Engineer: The surface to cover on HypC, a hydrogenase expression/formation protein from Alphaproteobacteria, is a largely hydrophobic helix face, flanked by the N-terminus, nearby strands and a stretch near the C-terminus. An 85-residue minibinder lays its first and third helices across it.

The target: MCMGIPMKVREVGFGYAVCDDRGAERIIDTMLVGEVKQDDWLLVFIDAAREVIAEEDALKIRDALKAVQLAMIGDGNLDHLFADLTNVAPAQSDK

The starting binder: SLPIVWRLLKRVIFDVANIFLMIENGDSDKDIDKMLKIAKSDRKELEDYLEKNNDTEDMKRAADTVEVVLKFFFLNIDFALAQRN

Co-folded model of the target and the binder:
């Protein structure tokens, strides 16, 4: 299953970017997106960037990914995600 | 209110998780479409609530977050369904 993954650009090349994928370095095809700069965020499906996204949105998407992954393994403890929606310390608020 | 938004968003999160599990398990297109209709209905309920309840800064911020998250979820579902066909 390949979900889109937000990755931060470390270096830019011709038609590719060296990106950070959760601590690991990956080479991402950037031919489908426009101008890419160092420190941009990309939404990557498989090995290709599909969108350039704002950092704030990338962080929200990271929480969304974690939430679905936890839900898929049956973990209902999601309150540590989406701080702006929960307005509480990490704790289970609805099960 | 933020607790209601979070409750409604969690419902959509579990719907989306179930759809991905069904895709991984090789469930039929018919069964996946049935679950997708439920997910779209729950999405609409959340979006309607946010449209009606956007008077405070924290609710406006919540609406922005939910918009990003819902777009992401359904973009991923569309991508995953396209890969099956």
């Amino acid at each position: 299953m390949c979900m889109g993954i937000p990755m931060k650009v470390r270096e830019v090349g011709f038609g590719y970017a060296v990106c950070d994928d959760r601590g690991a370095e990956r080479i991402i095809d950037t031919m489908l997106v426009g101008e890419v700069k160092q420190d941009d965020w990309l939404l990557v499906f498989i090995d290709a960037a599909r969108e350039v996204i704002a950092e704030e949105d990338a962080l929200k998407i990271r929480d969304a990914l974690k939430a679905v992954q936890l839900a898929m393994i049956g973990d209902g403890n999601l309150d540590h995600l989406f701080a702006d929606l929960t307005n509480v310390a990490p704790a289970q608020s609805d099960k | 209110s933020l607790p209601i938004v979070w409750r409604l968003l969690k419902r959509v999160i579990f719907d989306v998780a179930n759809i991905f599990l069904m895709i991984e398990n090789g469930d039929s297109d018919k069964d996946i479409d049935k679950m997708l209709k439920i997910a779209k209905s729950d999405r609409k309920e959340l979006e309607d609530y946010l449209e009606k309840n956007n008077d405070t800064e924290d609710m406006k911020r919540a609406a922005d977050t939910v918009e990003v998250v819902l777009k992401f979820f359904f973009l991923n579902i569309d991508f995953a369904l396209a890969q099956r066909n």

Analyst: Every structure and binding effect here is computed, not measured.

Engineer: Binder Phe72 sits among target Met3, Gly4, Leu43, Ile61, Ala64 and Leu65, while binder Phe73 meets target Ala64 and Val68. Tell me what p.Phe72Leu/p.Phe73Leu does to affinity.

Analyst: Lowers it, by prediction. Leu72 keeps only target Leu43 and Ile61, and Leu73 hardly reaches its partners. The smaller side chains probably underfill the site.

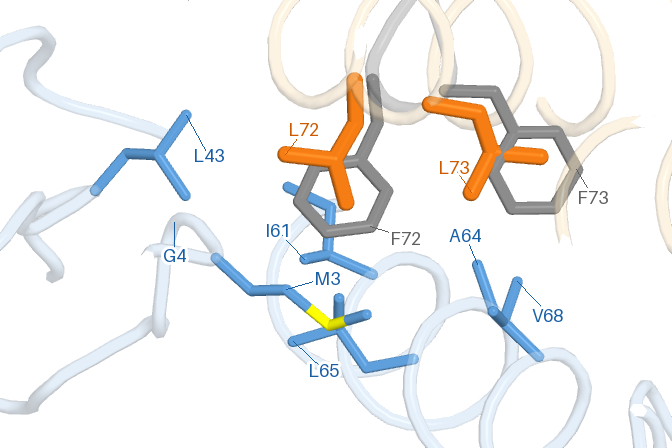
Mutations p.Phe72Leu/p.Phe73Leu, old side chains gray and new orange, with target residues including Leu43, Ile61 and Val68 in blue. Each close-up shows one of several predicted models, with close polar atoms joined by dashes; the discussion ignores those that don't recur across predictions.

Engineer: Does p.Phe72Tyr, in that same pocket, make a weaker binder?

Analyst: Not weaker; predicted stronger, in fact, and it becomes the incumbent. Tyrosine keeps the ring's contacts and adds a hydrogen bond to the target's Gly4 backbone, the likely source of the gain.

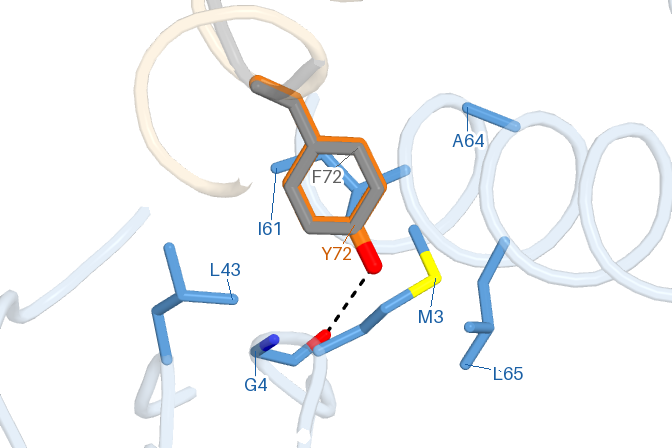
Mutation p.Phe72Tyr among target Met3, Gly4, Leu43 and Ile61.

Engineer: Binder Leu21 rests on target Met72. Say whether p.Leu21Asn hurts or helps binding.

Analyst: Neither, as modelled, so the incumbent stays. Asparagine still touches Met72 and hydrogen-bonds to its backbone, perhaps offsetting the lost hydrophobicity.

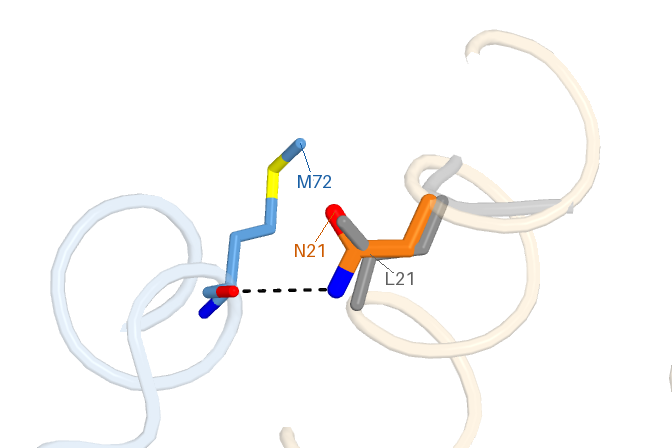
Mutation p.Leu21Asn beside target Met72.

Engineer: Binder Val68 contacts target Asp57, Lys60 and Ile61; binder Phe79 contacts target Phe45, Ile46 and Arg50. Is the effect of p.Val68Gln/p.Phe79Gln positive, negative, or null?

Analyst: Negative for predicted affinity. Gln68 retains only target Asp57, Gln79 only target Phe45, and binder Tyr72 loses target Leu43. Polar replacements seem to thin the packing, though neither can be blamed alone.

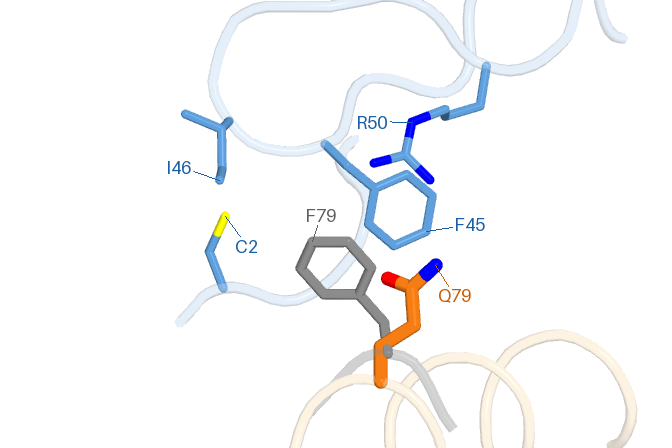
Mutation p.Phe79Gln with target Phe45, Ile46 and Arg50.

Engineer: Binder Leu2 grazes target Asp84, Leu85 and Asn87. What does p.Leu2Lys do to affinity?

Analyst: Leaves it about unchanged in the prediction, so it isn't kept. Lysine meets target Leu85 and hydrogen-bonds to the Asp84 backbone, but such peripheral contacts probably compete with water.

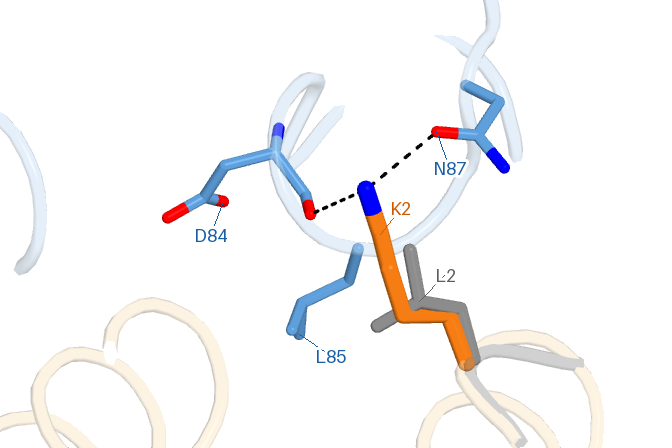
Mutation p.Leu2Lys near target Asp84, Leu85 and Asn87.

Engineer: Binder Leu9 brushes target Leu85. Binder Asn76 touches target Met3 and Phe45 and hydrogen-bonds to the Gly4 backbone. Does p.Leu9Tyr/p.Asn76Gln weaken binding?

Analyst: Yes, a far weaker binder is predicted. Tyr9 lies against target Phe82 and Leu85, while Gln76 keeps the hydrogen bond but loses Met3. The salt bridge from binder Lys10 to target Asp79 also goes. Extra bulk at either position may shift the fit.

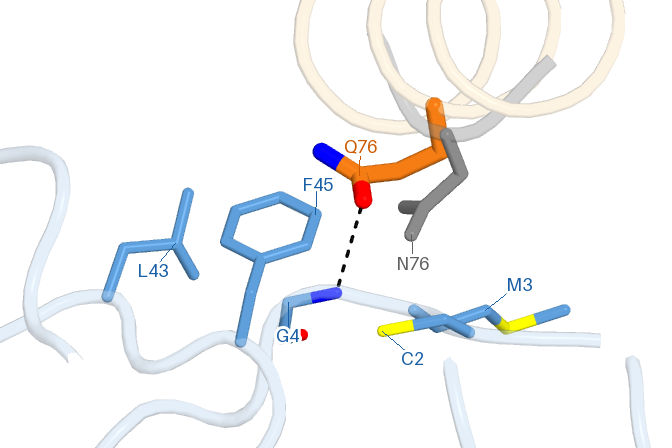
Mutation p.Asn76Gln with target Met3, Gly4 and Phe45.

Engineer: Binder Trp6 covers target Leu78, Phe82 and Thr86 and hydrogen-bonds to Asp79. Binder Ala17 meets target Ala71 and Met72. Does p.Trp6Lys/p.Ala17Leu hurt or help?

Analyst: Hurts computed binding. Lys6 reaches only target Leu85, while Leu17 keeps alanine's partners. Losing the broad indole ring is a plausible cause, but leucine may also crowd its neighbours, since binder Phe14, Val16 and Phe20 lose contacts.

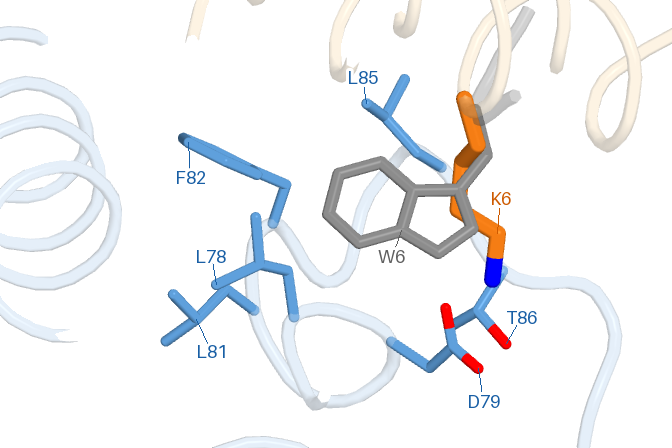
Mutation p.Trp6Lys with target Leu78, Asp79, Phe82 and Leu85.

Engineer: Binder Asp64 skims target Lys60, beside the patch under binder Val68. Is p.Asp64Ala/p.Val68Asn positive, negative, or null for affinity?

Analyst: Strongly negative, as predicted. Ala64 has no lasting contact, and Asn68 holds only target Asp57. Both mutants with an amide here lose target Lys60 and Ile61, suggesting that valine's hydrophobic branch matters, though neither isolates it.

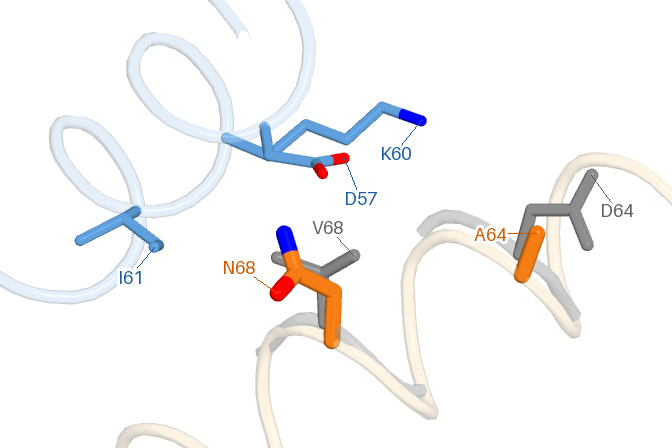
Mutations p.Asp64Ala/p.Val68Asn facing target Asp57, Lys60 and Ile61.

Engineer: Binder Tyr72 occupies the pocket and bonds to target Gly4. Tell me what p.Tyr72Val does to affinity.

Analyst: Lowers it sharply in the model. Valine touches only target Ile61, apparently too short to span the pocket, and has no hydroxyl for the hydrogen bond.

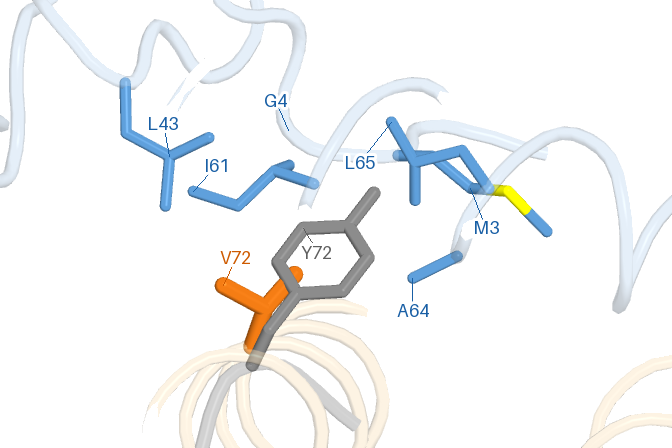
Mutation p.Tyr72Val among target Gly4, Leu43 and Ile61.

Engineer: Binder Phe14 lies on target Ala71 and Leu78, and binder Phe73 on target Ala64 and Val68. Does p.Phe14Val/p.Phe73Asp make a weaker binder?

Analyst: Not weaker, just about equivalent by prediction, so the incumbent stays. Val14 makes no stable contact and Asp73 only grazes its partners. The contacts don't explain why this costs so little.

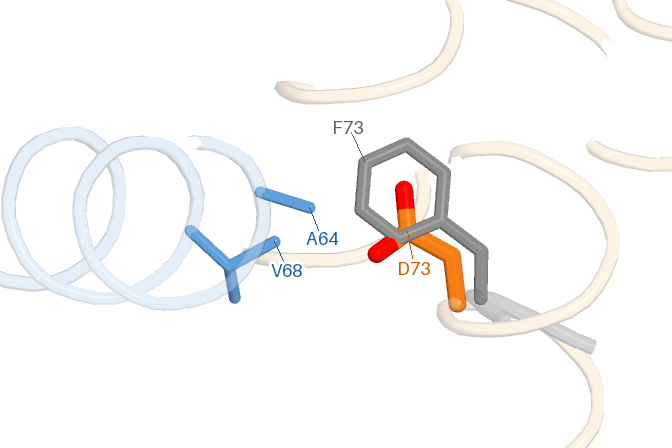
Mutation p.Phe73Asp beside target Ala64 and Val68.

Engineer: Binder Thr65 touches target Lys60 and hydrogen-bonds to Asp84. With binder Phe73 changing too, say whether p.Thr65Asn/p.Phe73His hurts or helps.

Analyst: Hurts predicted binding. Asn65 loses Asp84, His73 keeps phenylalanine's partners, and binder Ile13 loses target Val68 and Leu78. The missing hydrogen bond may contribute, but the mutations aren't separated.

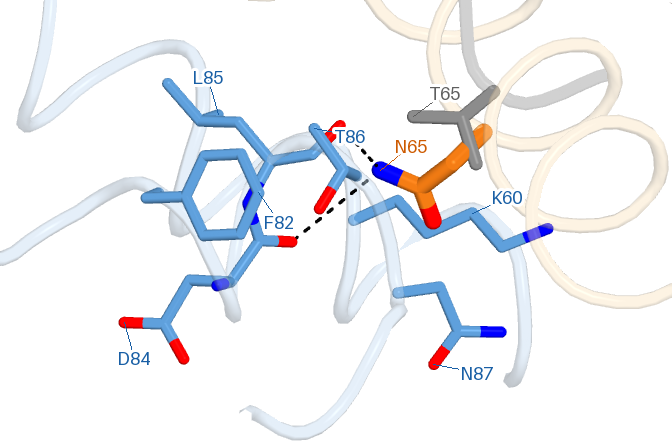
Mutation p.Thr65Asn near target Lys60 and Asp84.

Engineer: Binder Val5 scarcely reaches target Leu85, whereas binder Tyr72 fills its pocket. Is the effect of p.Val5Met/p.Tyr72Gly positive, negative, or null?

Analyst: Negative for modelled affinity. Met5 settles on Leu85, but Gly72 leaves the pocket nearly empty, the likely cost. The contacts don't establish why this mutant suffers less than the one with valine there.

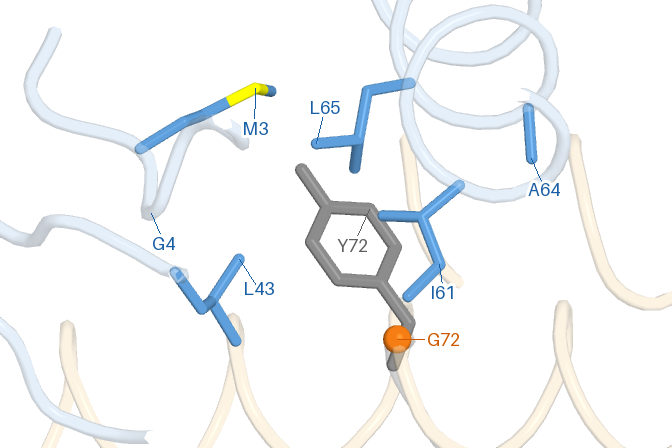
Mutation p.Tyr72Gly among target Met3, Ile61 and Leu65.

Engineer: Binder Ile13 nestles against target Ala67, Val68 and Leu78, and binder Leu21 against target Met72. What does p.Ile13Asp/p.Leu21Phe do to affinity?

Analyst: Lowers it greatly, by prediction. No reliable binding arrangement emerges, so the new contacts are unknown. Burying a charge in that hydrophobic patch would probably be costly, though Phe21 may contribute.

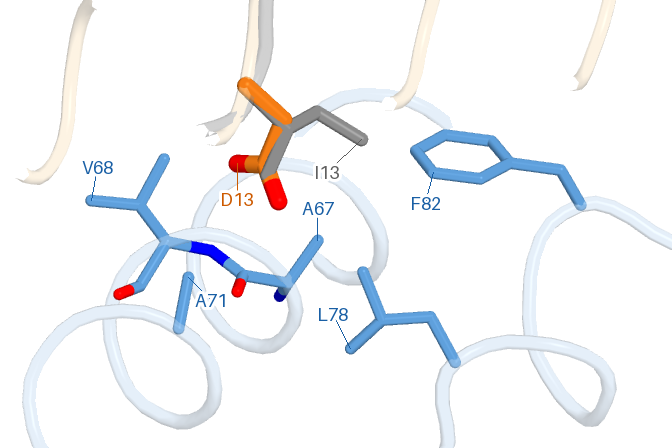
Mutation p.Ile13Asp, overlaid on the incumbent's pose, with target Ala67, Val68 and Leu78.

Engineer: Back to the binder's pocket tyrosine and its neighbour on target Ala64 and Val68. Might p.Tyr72Leu/p.Phe73Tyr make a weaker binder?

Analyst: Yes, much weaker as computed. Tyr73 gains a hydrogen bond to the target's Ala64 backbone, but Leu72 loses target Met3, Gly4 and Ala64. A tyrosine next door apparently cannot replace the one in the pocket.

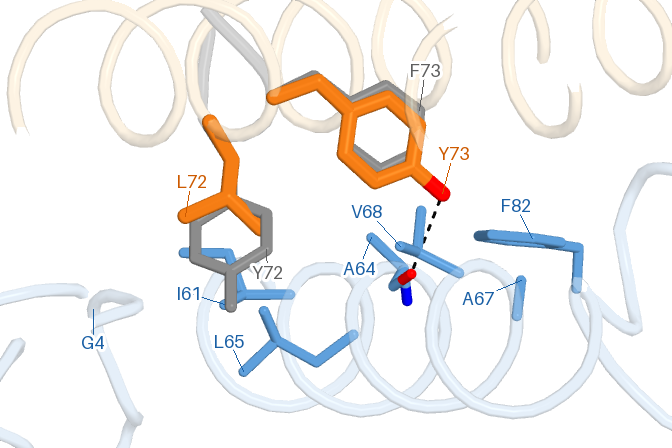
Mutations p.Tyr72Leu/p.Phe73Tyr with target Gly4, Ile61, Ala64 and Val68.

Engineer: Binder Lys71 just brushes target Glu51, and binder Asn76 engages target Met3, Gly4 and Phe45. Does p.Lys71Arg/p.Asn76Ser hurt or help?

Analyst: Helps predicted binding, and this mutant becomes the incumbent. Arg71 forms a salt bridge with Glu51, while Ser76 gives up Phe45 but keeps Met3 and the Gly4 hydrogen bond. Arginine's reach, serine's compactness or both may be responsible.

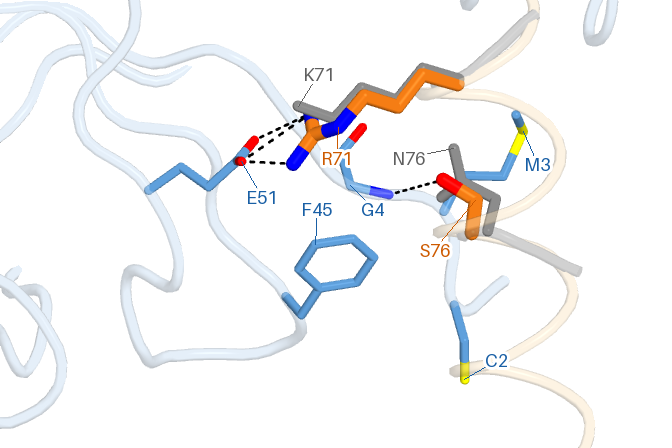
Mutations p.Lys71Arg/p.Asn76Ser with target Met3, Gly4, Phe45 and Glu51.

Engineer: Binder Ala62 lightly touches target Leu85. Is p.Ala62Ile positive, negative, or null for affinity?

Analyst: Essentially null in the model, so it isn't kept. Isoleucine finds no steady partner. The binder also loses its salt bridge to target Asp79 and hydrogen bond to Asp84, suggesting neither is essential.

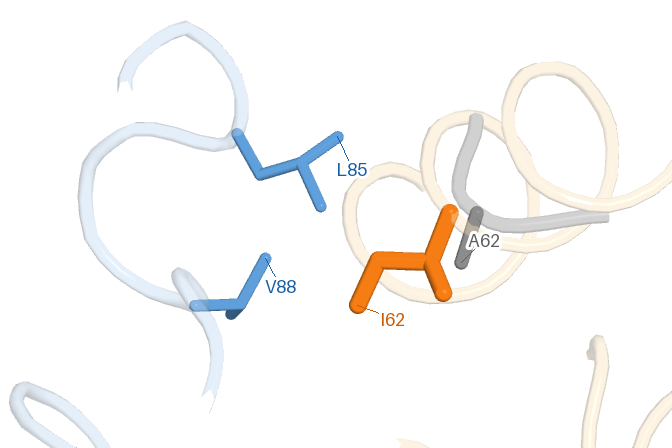
Mutation p.Ala62Ile near target Leu85 and Val88.

Engineer: Binder Phe20 touches target Met3 and Met72, sharing the latter with binder Leu21. Tell me what p.Phe20Met/p.Leu21Asn does to affinity.

Analyst: Leaves predicted affinity about the same, and the incumbent stays. Met20 keeps both partners and adds target Cys2, while Asn21 again bonds to the Met72 backbone. Flexible methionine seems an adequate substitute for the ring.

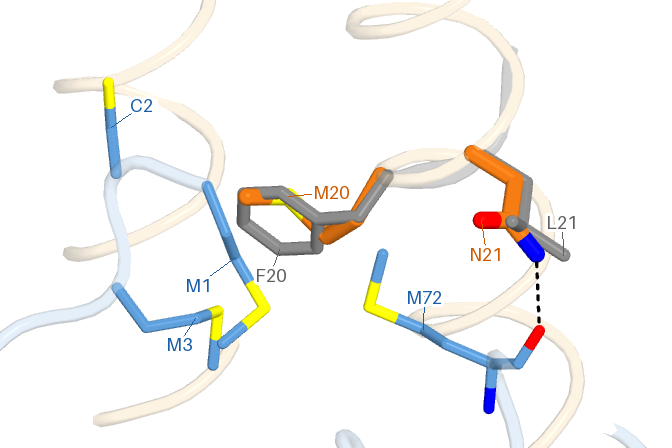
Mutations p.Phe20Met/p.Leu21Asn beside target Cys2, Met3 and Met72.

Engineer: Which design comes out best overall?

Analyst: The one carrying p.Lys71Arg/p.Phe72Tyr/p.Asn76Ser, predicted to bind far better than the start, with a confidently modelled interface.

Its sequence: SLPIVWRLLKRVIFDVANIFLMIENGDSDKDIDKMLKIAKSDRKELEDYLEKNNDTEDMKRAADTVEVVLRYFFLSIDFALAQRN

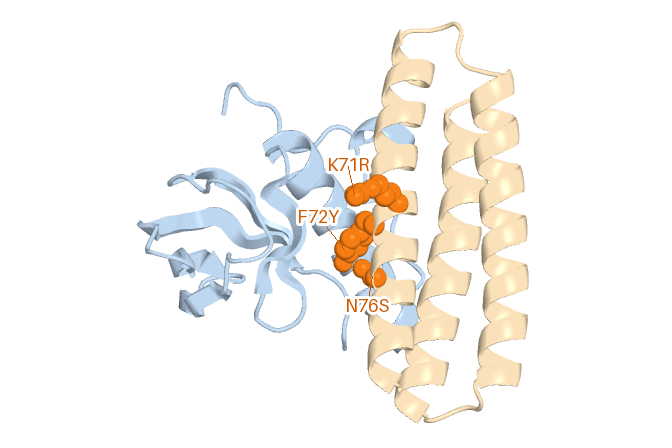
The final complex, target pale blue and binder pale orange, with the side chains from p.Lys71Arg/p.Phe72Tyr/p.Asn76Ser as orange spheres.

Engineer: So what does this target want from a binder?

Analyst: The predictions favor an aromatic ring at binder position 72, best a tyrosine, which fills the pocket and reaches the target's Gly4 backbone. They also favor binder Arg71 and Ser76 together, pairing a salt bridge with a compact hydrogen-bonding side chain.

Hydrophobic support appears to come from binder Trp6 and Ile13 on the first helix and Val68 and Phe79 on the third, with Thr65 alongside, though that evidence comes from paired mutations. Binder positions 2, 14, 20, 21 and 62 tolerate some change without gain.

The predictions argue against shrinking binder residue 72 and, less certainly, against polar or charged replacements for those hydrophobic supports, or enlarging positions 9 and 76 together.